User: What is the target, and where does the binder sit? Here are the sequences.

Target: MISLQETKEFLRVDDDTEDALISSLIVTAKVLVEDVLRRPLADFDRIPEPIYQAMLIVTATLYEERQVSKDKSGVSVTDTLDMIRRMLFAYRKGAF

Starting binder: GDEDDEDDEELLRQIEGLEREMESASRLIQRLIQIIEDDDDGDDDDSELAKRLREAKEETEKRFKAKIRRLRRELERRRARRRRRRRR

Advisor: The target is a head-tail connector protein from Pumilibacteraceae, or possibly one domain of it. The site takes in a helical stretch from target A20 to D35, the helical residues L62, E65, R66, V77 and T78, and loop residues including T17, E18, R38, K70, S73 and G74. An 88-residue minibinder lies against it with two helices. All the structures and binding changes here are computed, and none is measured.

User: With the starting binder as the baseline, what does E21T do?

Advisor: It is predicted to bind far worse. Binder E21, in helix 1, rests against target L21 and near the similarly charged E18. Removing that repulsion might seem helpful, but with threonine the binder has no reliable placement. Perhaps the short, branched side chain cannot cover L21 as glutamate does.

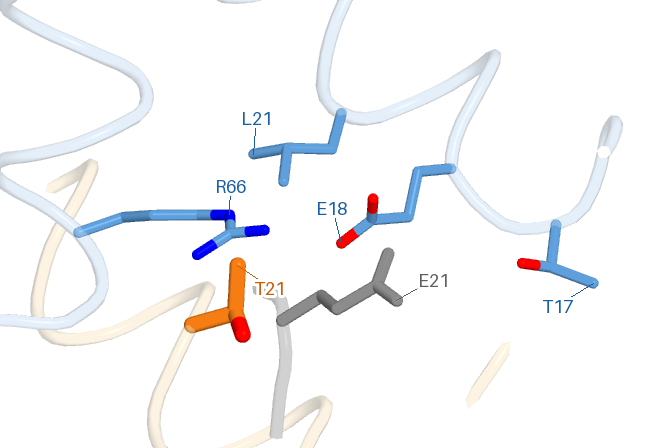
E21T is shown near target T17, E18, L21 and R66, with the old side chain gray, the new one orange and target residues blue. The close-ups each come from a single predicted structure, whose polar contacts are dashed; the text counts only contacts that most of the models share.

User: What about E21Y+T60L?

Advisor: This pair also makes a far poorer predicted binder. Besides replacing E21 with an aromatic ring, it enlarges T60, which meets target S24 from helix 2. No dependable complex emerges, and either mutation could be responsible.

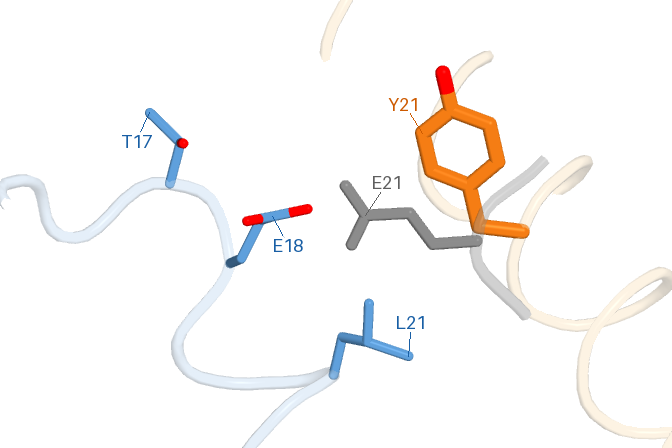
E21Y, laid onto the earlier design's pose, appears with target T17, E18 and L21.

User: And E21V+L32M+I35S?

Advisor: Predicted binding is much worse. In helix 1 of the baseline, L32 lies against target G74 and V77, and I35 also covers G74. Glycine leaves backbone exposed for nonpolar side chains to rest on, a job serine does poorly. But E21 changes too, and the variant's position is too uncertain to single out a cause.

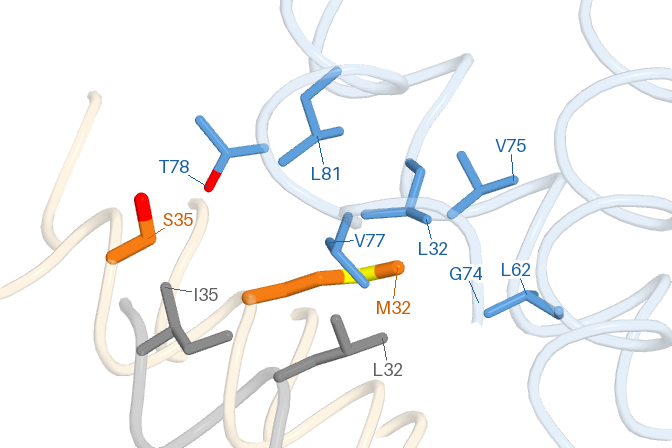
Binder L32M and I35S are shown with target residues including G74, V77 and T78.

User: How does R63I fare?

Advisor: It is predicted to bind better and becomes the baseline. Binder R63, in helix 2, only grazes target S23, S24 and V27, and isoleucine makes no consistent contact there. Elsewhere, binder D45 gains a salt bridge with target R38. Dropping a long, charged side chain may let the helix settle differently, so the benefit could be indirect.

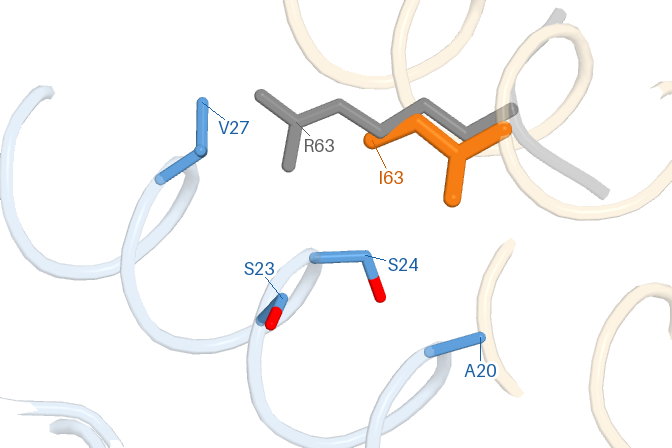
R63I is drawn beside target A20, S23, S24 and V27.

User: What happens with E21P+R27K+L28F?

Advisor: The variant is predicted to bind far worse. In the baseline, helix 1 sets R27 against target K70, and L28 against target L62, E65 and R66. The mutant has no trustworthy pose. Proline tends to disrupt helices and phenylalanine may crowd the leucine's space, though the three effects cannot be separated.

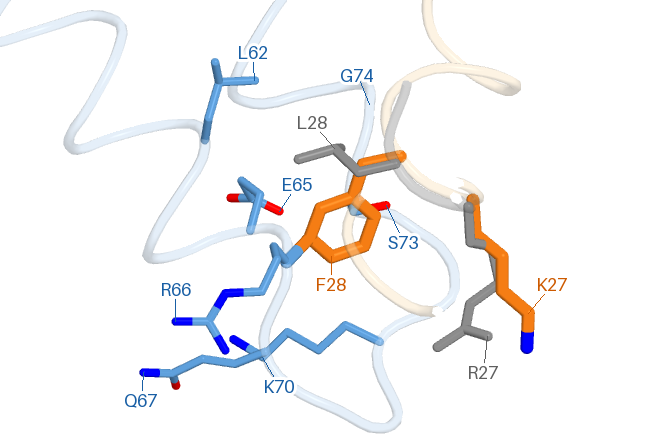
L28F and R27K appear with target residues including L62, E65, R66 and K70.

User: What comes of L28H+I35A+K67I?

Advisor: A much poorer predicted binder, again with no settled placement. Histidine puts a polar ring where L28 meets target L62, alanine shortens the side chain covering target G74, and isoleucine replaces the helix 2 lysine touching target A20. Weaker nonpolar packing is a plausible cause, but no single mutation is isolated.

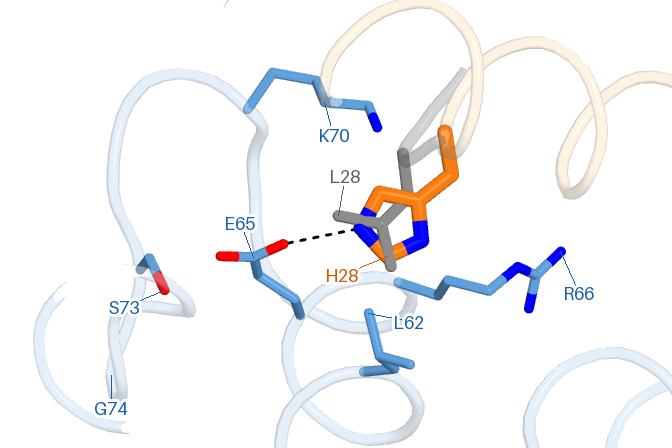
L28H is shown among target L62, E65, R66, K70, S73 and G74.

User: What does L49V do?

Advisor: It is predicted to bind far worse. Binder L49, in helix 2, leans on target D35, and with valine the complex is no longer reliably placed. Valine is shorter and less favorable in helices, so either reach or helix stability may suffer.

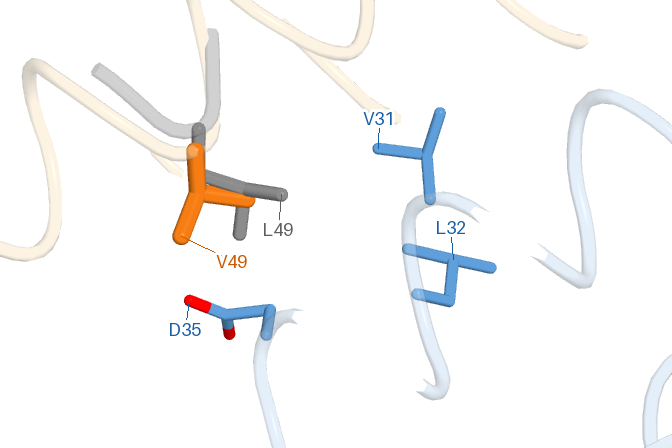
L49V is drawn with target V31, L32 and D35.

User: And L49M+T60I+F64Y?

Advisor: Together they give a far poorer predicted binder. All three positions line helix 2, with L49 on target D35, T60 on target S24, and F64 on target A20 and L21. Each replacement looks modest, although tyrosine brings a hydroxyl to a nonpolar patch. With no credible pose for the variant, the cause stays open.

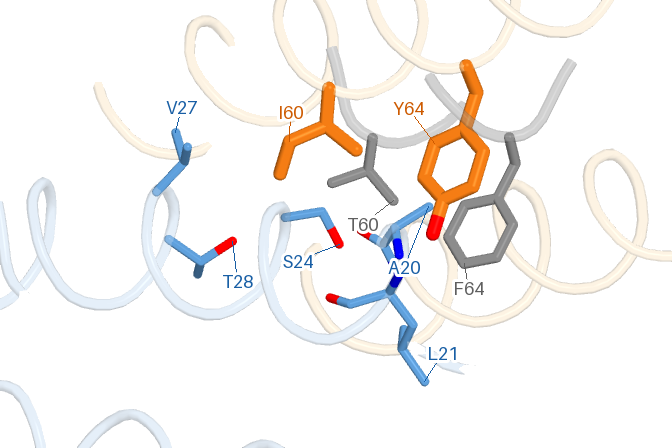
F64Y and T60I appear with target A20, L21, S24, V27 and T28.

User: How about A25V+F64V?

Advisor: This one is predicted to bind worse. In helix 1, A25 only brushes target L21, while valine reaches target L21, L25 and R66. Binder I29 also picks up target T28. At position 64, however, valine loses the ring's packing on target A20 and L21. That loss may outweigh the gains, though neither mutation is tried alone.

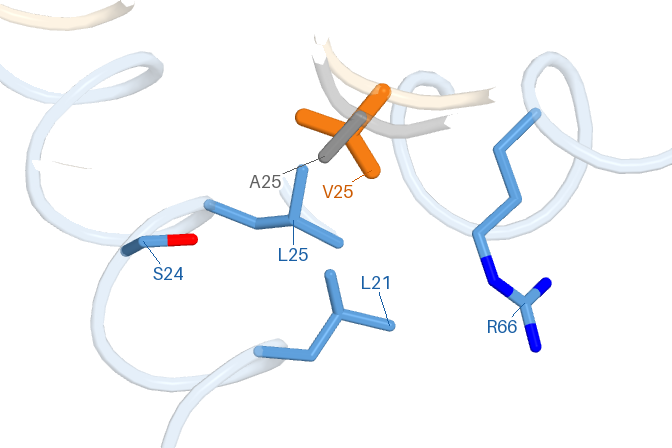
A25V is shown beside target L21, S24, L25 and R66.

User: What is the result of E21I+A25S+L32V?

Advisor: Predicted binding is far worse, and the binder finds no clear position. Serine adds polarity near target L21, and valine shortens the side chain lying on target G74 and V77. Like every earlier replacement of E21, this accompanies a large drop, although only E21T isolates that position.

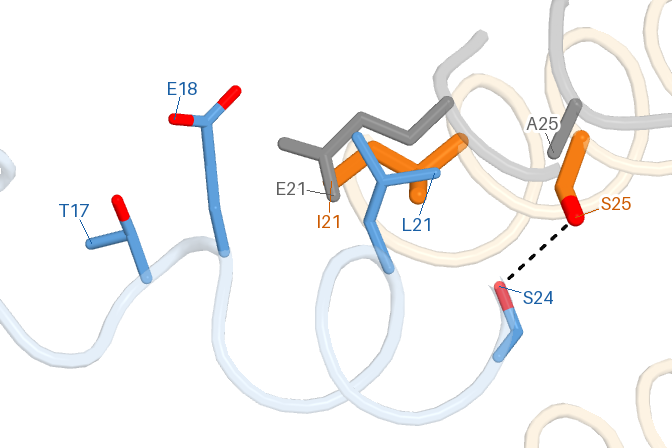
E21I and A25S are drawn with target T17, E18, L21 and S24.

User: What about G17K+D45R?

Advisor: This is a better predicted binder, and both mutations join the baseline. Binder G17, in helix 1, has no lasting contact, whereas lysine hydrogen-bonds to the backbone of target T17. In helix 2, D45R trades the salt bridge with target R38 for one with target D35, and packs against R38 despite their shared charge. Either new polar contact could help, as could replacing a flexible glycine within a helix.

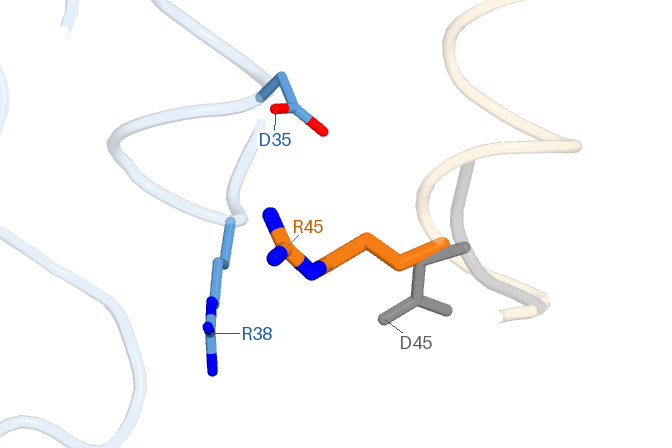
D45R appears with target D35 and R38.

User: And R31E+R52L?

Advisor: The pair is predicted to bind much worse. In this baseline, R31 in helix 1 skims target K70, and glutamate skims K72 instead. R52 in helix 2 lightly touches target V31 and E34, while leucine keeps only the touch on V31. Binder K67 also loses its packing on target A20. These small changes do not explain so large a drop, though losing two positive charges near a partly acidic surface may matter.

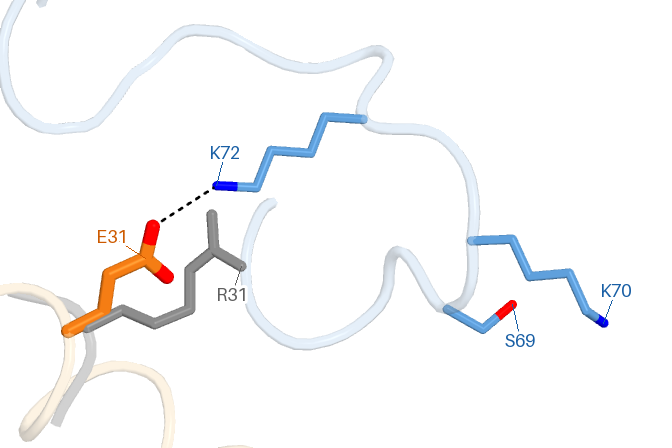
R31E is shown near target S69, K70 and K72.

User: How does A25I+R52E+L53A do?

Advisor: It is a far poorer predicted binder, with no convincing pose. Binder L53, in helix 2, covers target V31 and L32, and alanine would leave much of that nonpolar patch bare. R52E puts a negative charge near target E34, and A25I adds bulk near target L21 and S24. Any of these could contribute.

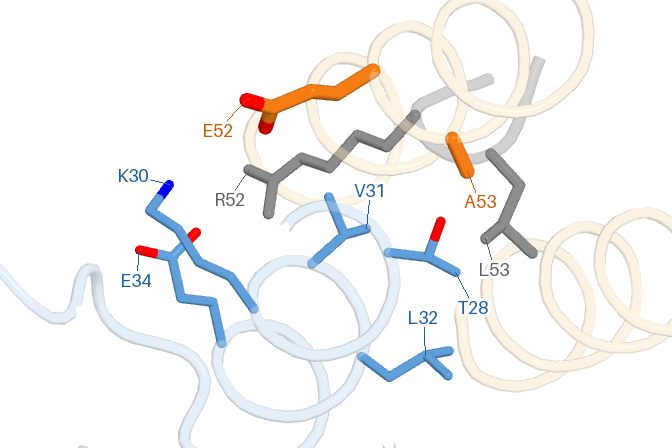
R52E and L53A are drawn with target T28, K30, V31, L32 and E34.

User: What does L53M do by itself?

Advisor: It is predicted to bind worse. Methionine keeps the leucine's contacts with target V31 and L32 and also reaches T28, so the contacts alone do not account for the result. The more compact, less flexible leucine may simply fit better.

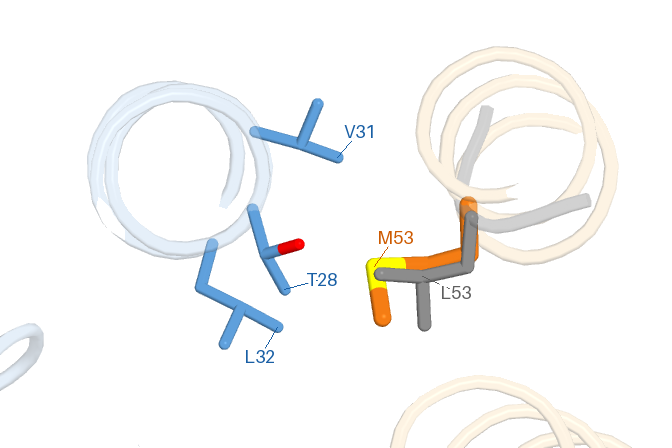
L53M appears beside target T28, V31 and L32.

User: What about L28W+T60Y?

Advisor: Predicted binding becomes far worse. Large rings replace the leucine nestled against target L62, E65 and R66 and the threonine on target S24, and no reliable complex forms. Crowding is a reasonable guess, though it could arise at either position.

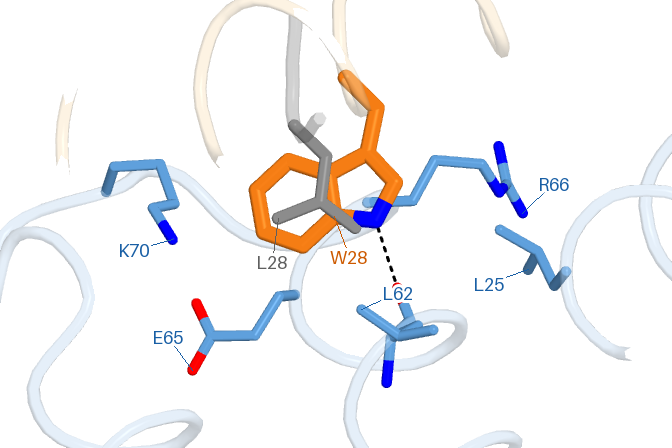
L28W is shown with target L25, L62, E65, R66 and K70.

User: And S24Q+G42F+K67A?

Advisor: This variant is predicted to bind better, so it becomes the baseline. Binder Q24, in helix 1, packs against target R66 as the serine does. Position 42, in a loop, makes no steady contact before or after. K67A reduces the packing on target A20 to a light touch, while binder I63 now meets target A20 and S24, and binder E59 meets target V27. Helix 2 may be seating more closely, but no one mutation can take the credit.

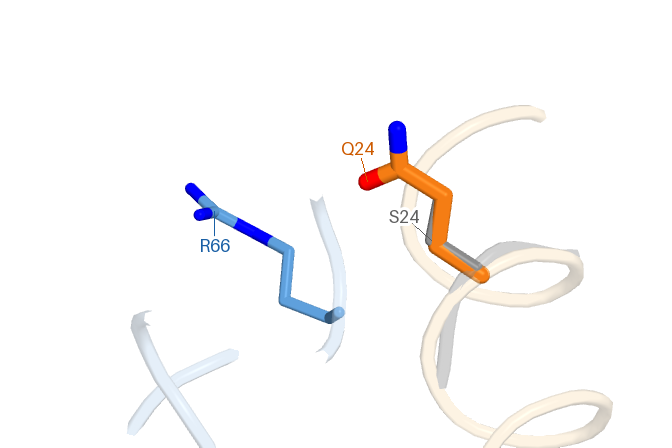
S24Q is drawn beside target R66.

User: Which design is best overall?

Advisor: The one carrying G17K+S24Q+G42F+D45R+R63I+K67A. It is predicted to bind far better than the start, and its interface is modelled with confidence.

Final binder: GDEDDEDDEELLRQIEKLEREMEQASRLIQRLIQIIEDDDDFDDRDSELAKRLREAKEETEKIFKAAIRRLRRELERRRARRRRRRRR

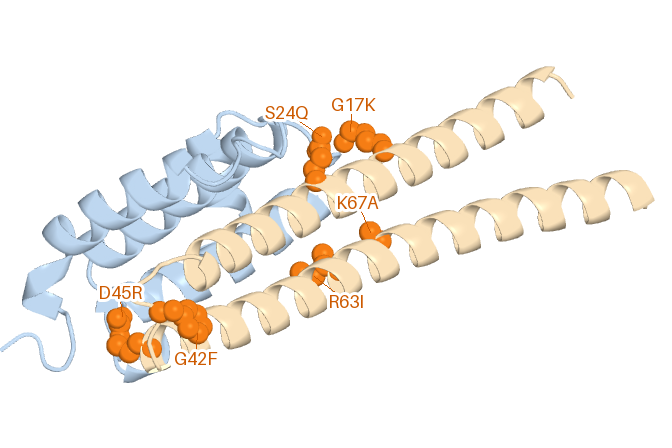
The whole final complex shows the target in pale blue and the binder in pale orange, with side chains that differ from the start as orange spheres.

User: So what does this target want from a binder?

Advisor: The predictions favor keeping the nonpolar faces of both helices. On helix 1, that means L28 against target L62, E65 and R66, L32 on target G74 and V77, and I35 on G74. On helix 2, it means L49 on target D35, L53 on target V31 and L32, and F64 on target A20 and L21, with a small T60 against target S24. Single mutations support the leucines at 49 and 53, while the other preferences rest on combined changes. Isoleucine is favored over arginine at 63.

Around that core, the predictions favor long polar side chains. Binder E21 stays on target L21 despite the nearby E18. K17 and R31 hydrogen-bond to the backbone of target T17 and S73, respectively, while Q24 lies on target R66, R27 on K70 and R52 on V31. R45 packs against target R38, although its salt bridge with D35 is absent from the final model.

The changes to avoid, judging by these predictions, are replacing E21, shrinking the core side chains, putting rings at 28 or larger residues at 60, and removing R31 and R52 together. Even a conservative swap that adds contact can lower predicted binding.